Engineer: How can a minibinder cover a greasy patch while satisfying an exposed strand edge and the charges beside it? Our target is an Arm DNA-binding domain-containing protein from Phocaeicola sartorii.

Target: MATVNFYLDTRRAKANNKYPIKLRIQHESKLLLSTGFDSTIEAWDGSCYNKKEPNYKYKNAALRNIFVAVEN

Starting binder: EEEAEFDFEFEYEVEEEAGVDELIPLLLAALLAQLSMLSSKEQAEKFKSYVDKAWEFVEKNSDSPESKSAFRELYSKVSALASQ

This is the structural model for those sequences.
């Protein structure tokens, strides 16, 4: 019913060509929630960090914890 | 430039009034998960501002006493972390 995914918000540039990663929760209406993480376009593969991001395994685990909490 | 600086921004787009009540429990779940990841007073203070904006959304879009009670409990936990 509701869809949940991560979204690199290229509308809101931060320093050093980084953009905020938002959690998008959608069911008719839409919420975009800050995750507290950001990424360059090059380090983000569309759904998670790739290995170009320092400490990417830890960061992906943190993002997954948020995602799982919302889906449960 | 680590994500430890947590730059929280709350956004919403309400295209139709239907479905907002179903989003609110999901919003709460996301906020609780993020709360569990906070490790410093500075992070908690930034997160508290974010929770304040989420509360405004809930007040504007829901009359549910259960949702309001849940958010007040969340706010209390965030405030406690910010005041350590």
């Amino acid at each position: 019913m509701a869809t949940v995914n991560f979204y690199l918000d290229t509308r809101r540039a931060k320093a050093n060509n980084k953009y905020p990663i938002k959690l998008r929760i959608q069911h008719e209406s839409k919420l975009l929630l800050s995750t507290g993480f950001d990424s360059t376009i090059e380090a983000w593969d569309g759904s998670c960090y790739n290995k170009k991001e320092p400490n990417y395994k830890y960061k992906n685990a943190a993002l997954r914890n948020i995602f799982v909490a919302v889906e449960n | 430039e680590e994500e430890a600086e947590f730059d929280f921004e709350f956004e919403y787009e309400v295209e139709e009034e239907a479905g907002v009540d179903e989003l609110i429990p999901l919003l709460l779940a996301a906020l609780l998960a993020q709360l569990s990841m906070l490790s410093s007073k500075e992070q908690a203070e930034k997160f508290k501002s974010y929770v304040d904006k989420a509360w405004e959304f809930v007040e504007k879009n829901s009359d549910s006493p259960e949702s309001k009670s849940a958010f007040r409990e969340l706010y209390s936990k965030v405030s406690a972390l910010a005041s350590q």

Analyst: All structures and outcomes here are computed, not measured, so real binding may differ.

Engineer: The first round makes E5S and Y50Q in the binder. Loop residue Glu5 has no steady contact; helical Tyr50 rests against target Ser34 and hydrogen-bonds to its backbone. Does binding improve?

Analyst: Yes, predicted binding improves, and both are kept. Gln50 retains the bond and meets target Leu33, while Ser5 only grazes the target. Either could be responsible.

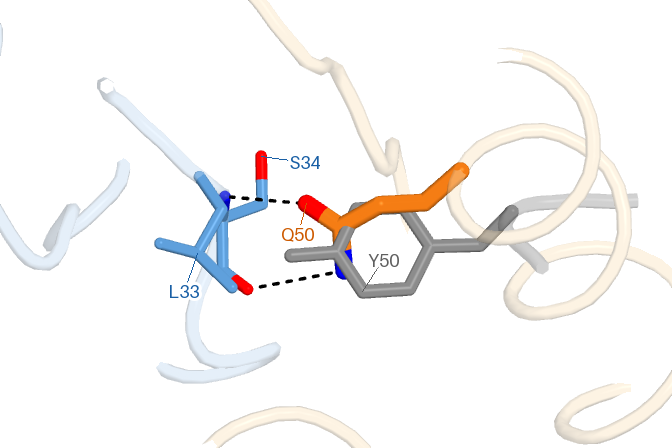
Y50Q, with the old side chain gray, the new orange, and target Leu33 and Ser34 blue. The close-ups each come from a single predicted structure, whose polar contacts are dashed; a bond that most other predictions lack is treated as absent in the text.

Engineer: Q50N shortens that glutamine beside target Leu33 and Ser34. What happens to affinity?

Analyst: Predicted affinity decreases, so Gln50 stays. Asparagine loses the hydrogen bond and most of the packing, probably for lack of reach.

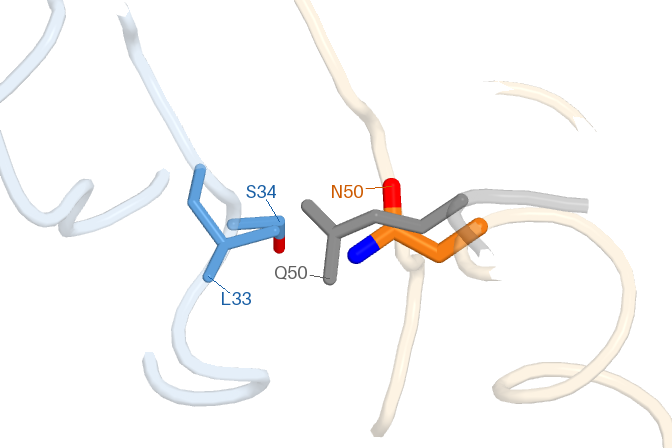
Q50N beside target Leu33 and Ser34.

Engineer: What is expected from S5N and A30Y? Ser5 grazes target Lys14, Gly36 and Asp38; helical Ala30 skims target Leu23, Leu33, Ile66 and Val70.

Analyst: Probably much weaker binding, so both are dropped. Tyr30 reaches target Leu33 and Ser34, but the binder shifts and its Phe8 loses contact. The ring may be too bulky, though it is not tested alone.

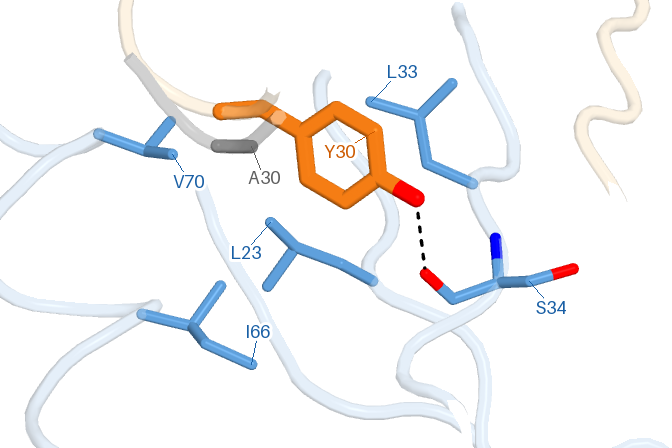
A30Y among target Leu23, Leu33, Ser34, Ile66 and Val70.

Engineer: Binder Glu15 bonds through its backbone to target Ser29. Is E15K a downgrade from the best design so far?

Analyst: No, a predicted lateral move, and it is not kept. Lys15 meets target Glu28 and retains the backbone bond, which presumably tolerates either charge.

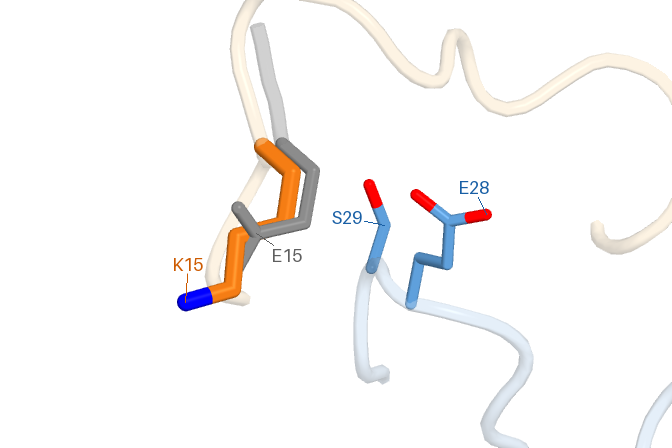
E15K beside target Glu28 and Ser29.

Engineer: Next come E9K, E11N, E22N and L26I. On the binder's strand, Glu9 and Glu11 form salt bridges with target Arg12 and Lys22, Glu11 also with Arg11. On its first helix, Glu22 bonds to target His27, and Leu26 touches target Ile25 and Val70. Does this bind less well?

Analyst: Yes, far less well in the prediction, and it is discarded. No reliable binding arrangement emerges. Removing acids opposite a basic cluster is one plausible cause.

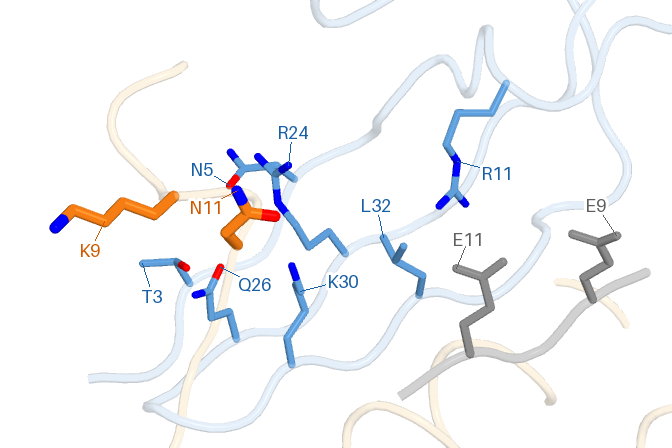
E11N and E9K overlaid on the earlier pose, near target Arg11, Arg24, Lys30 and Leu32.

Engineer: Do F8I, E13R, E22M and L23Y improve binding? Phe8 touches target Ser34 and Gly36, Glu13 pairs with target Lys30, Glu22 with target His27, and Leu23 lies against the target's Ile25 to Leu31 stretch.

Analyst: No, predicted binding declines, and none is kept. Tyr23 adds hydrogen bonds, but the binder shifts and loses backbone pairing with target Lys30 and Ser34, which may outweigh them.

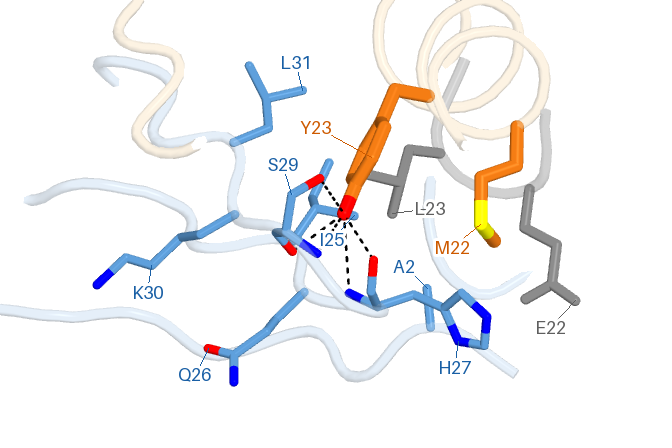
L23Y and E22M near target Ile25, His27, Ser29 and Leu31.

Engineer: Evaluate E15K, Q34I and S69K together. Glu15 bonds to target Ser29, helical Gln34 bonds to target Ser34 and touches Ile66, and Ser69 has no steady contact.

Analyst: Predicted affinity increases, and all three carry forward. Ile34 trades the bond for packing between target Thr35 and Ile66. That hydrophobic fit is the likeliest cause, though unproven, since E15K alone is neutral and Lys69 finds no steady partner.

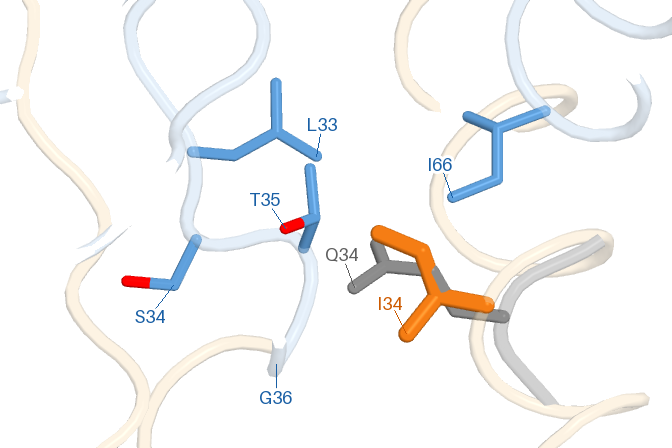
Q34I near target Ser34, Thr35 and Ile66.

Engineer: What should L23F with A33V do? Leu23 touches target Gln26, His27, Ser29 and Leu31; Ala33 touches target Ile66.

Analyst: Probably diminish binding, so neither stays. Phe23 keeps the same partners and Val33 adds target Asn65, so the contacts do not explain the decline.

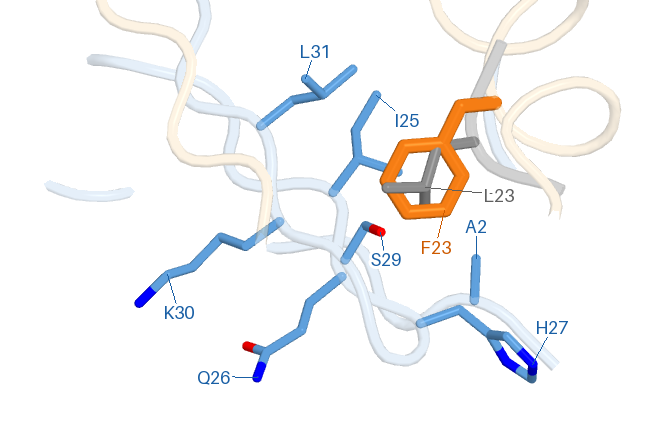
L23F beside target Gln26, His27, Ser29 and Leu31.

Engineer: Consider A4M, E16S, L26M and L27A. Ala4 lacks steady contact, Glu16 grazes target Glu28 and Ser29, Leu26 touches target Ile25 and Val70, and Leu27 target Leu31 and Leu33. A downgrade?

Analyst: No, a predicted upgrade, and all are kept. Met4 meets target Gly36, Ser16 bonds to target Glu28 and Ser29, and Met26 additionally reaches target Ala2. Together these may outweigh the packing lost with Ala27.

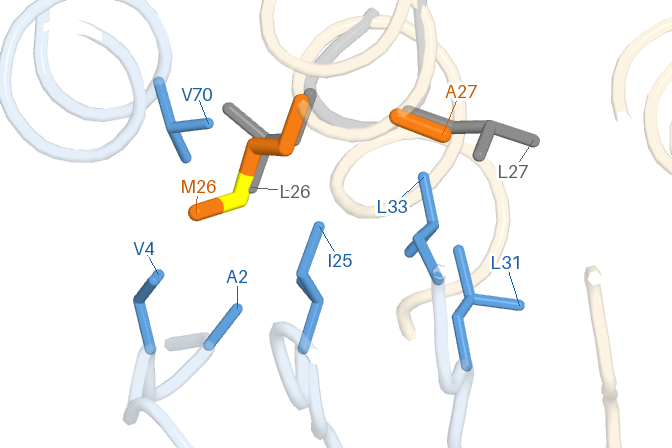
L26M and L27A near target Ala2, Ile25, Leu31, Leu33 and Val70.

Engineer: Lys46, on the binder's second helix, has no steady target contact. Does K46A bind less well?

Analyst: No, it is predicted to bind better and is kept. Ala46 has no steady partner either, leaving the gain unexplained.

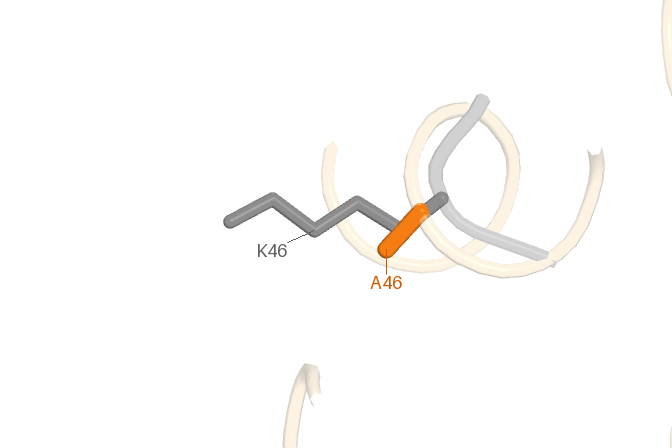
K46A, with no target residue close enough to draw.

Engineer: Do E13A, S16A and L31A improve binding? Glu13 pairs with target Lys30, Ser16 bonds to target Glu28 and Ser29, and binder Leu31 touches target Leu33.

Analyst: No, predicted binding declines sharply, and they are dropped. The alanines lose those bonds and most of that packing. Binder Asp7 now pairs with target Ser34, suggesting the strand has slipped.

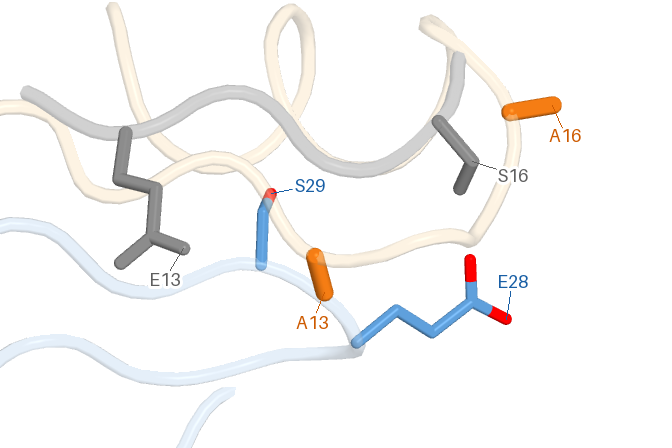
E13A and S16A near target Glu28 and Ser29, with the old binder overlaid on the new pose.

Engineer: Evaluate E3D. Binder Glu3 bonds to target Asn55 and forms a salt bridge with target Lys59.

Analyst: No discernible effect on predicted affinity, so Glu3 stays. Asp3 still touches Lys59 but loses both bonds, suggesting they contribute little.

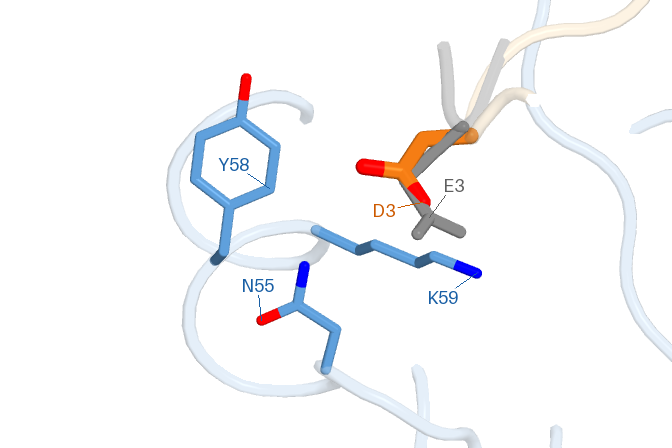
E3D near target Asn55, Tyr58 and Lys59.

Engineer: What is expected of E13Q, where the binder's backbone pairs with target Lys30?

Analyst: Probably unchanged binding, and Glu13 remains. Glutamine preserves the pairing, so the charge seems dispensable.

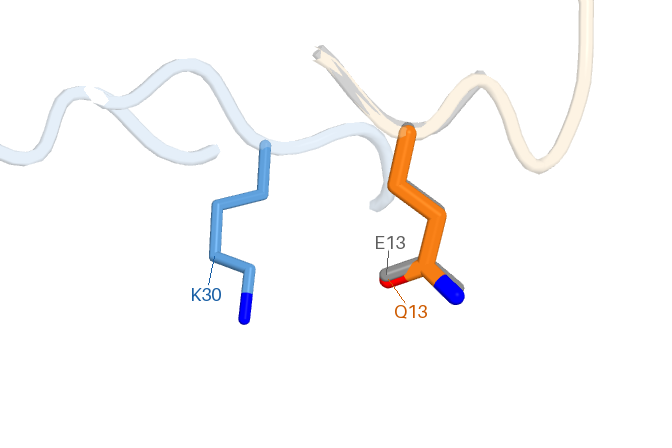
E13Q beside target Lys30.

Engineer: Binder Glu1 has no steady contact. Is E1S a downgrade?

Analyst: No, a predicted upgrade, and it carries forward. Ser1 rests against target Tyr58 and hydrogen-bonds to it, perhaps anchoring the chain's tip.

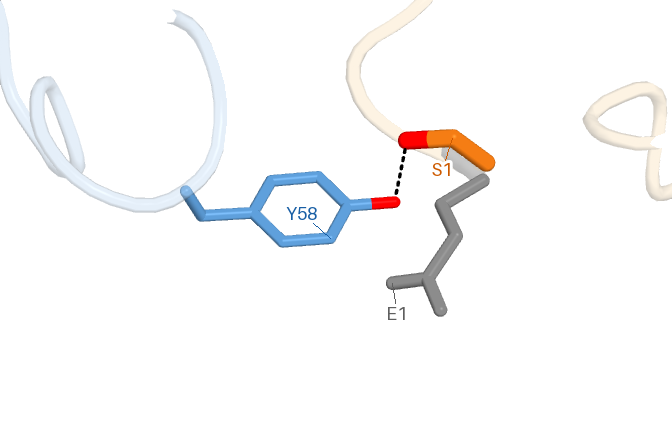
E1S beside target Tyr58.

Engineer: Binder Glu22 touches target Met1 and bonds to target Ala2 and His27; Phe57 covers target Leu31. Does E22K with F57T bind less well?

Analyst: Yes, far less well by prediction, and both are rejected. Lys22 stays in contact without the hydrogen bonds, and Thr57 loses touch. Either loss could matter.

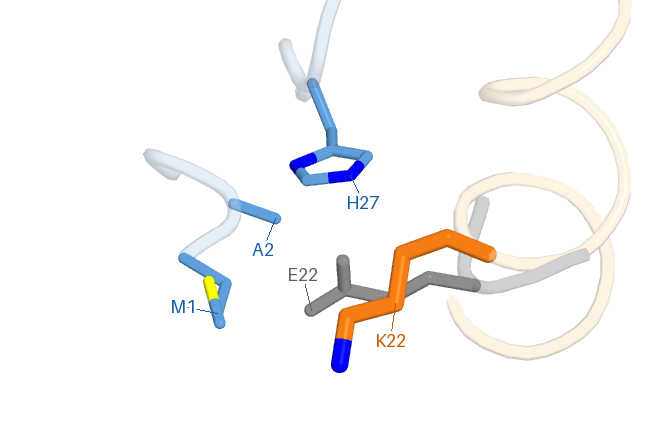
E22K near target Met1, Ala2 and His27.

Engineer: Do E11D, E13R, G19M and M37Q improve binding? Glu11 engages the target's basic cluster and Leu32, Glu13 pairs with target Lys30, Gly19 grazes target His27, and Met37 touches target Ala62 and Ile66.

Analyst: No, predicted binding declines sharply, and none stays. Met19 and Gln37 add contacts, but Asp11 and Arg13 lose their backbone pairing, and Glu11's salt bridges vanish. The strand probably slips again.

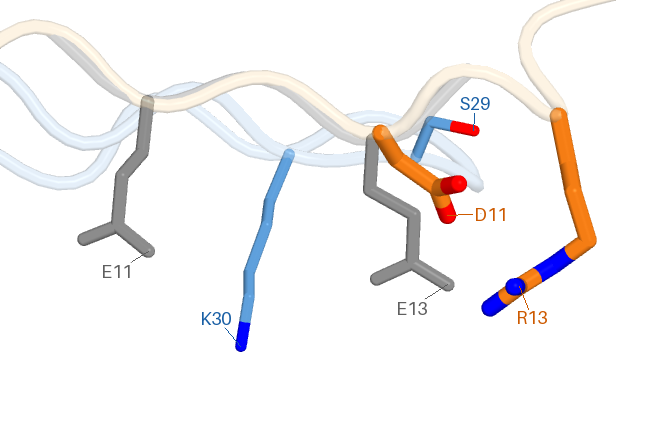
E11D and E13R near target Ser29 and Lys30, with the old binder overlaid on the new pose.

Engineer: Which design is best overall?

Analyst: The one from the E1S round, predicted to bind far better than the start. It carries E1S, A4M, E5S, E15K, E16S, L26M, L27A, Q34I, K46A, Y50Q and S69K.

Final binder: SEEMSFDFEFEYEVKSEAGVDELIPMALAALLAILSMLSSKEQAEAFKSQVDKAWEFVEKNSDSPESKKAFRELYSKVSALASQ

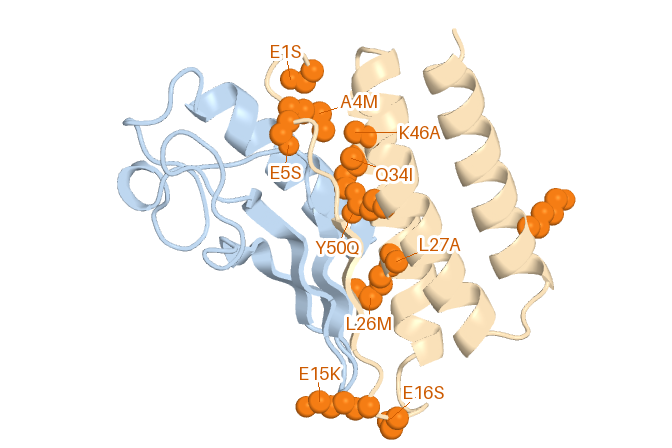
The final complex, target pale blue and binder pale orange, with changed side chains as orange spheres.

Engineer: What does this target want from a binder?

Analyst: The predictions favor a strand paired with target Lys30, Leu32 and Ser34, with binder Glu9 and Glu11 facing the basic cluster; position 13 accepts glutamate or glutamine. Hydrophobic binder residues Leu23, Met26, Leu31, Ile34, Met37 and Phe57 cover the greasy patch. Hydrogen bonds come from the binder's Ser1, Ser16, Glu22 and Gln50.

They disfavor shortening Gln50 to asparagine. Less certainly, because those replacements come in groups, they disfavor aromatic rings at binder positions 23 and 30, losing the glutamates at 9, 11 and 22, and trimming Leu31 or Phe57. Added contacts do not appear to compensate for disturbed strand pairing.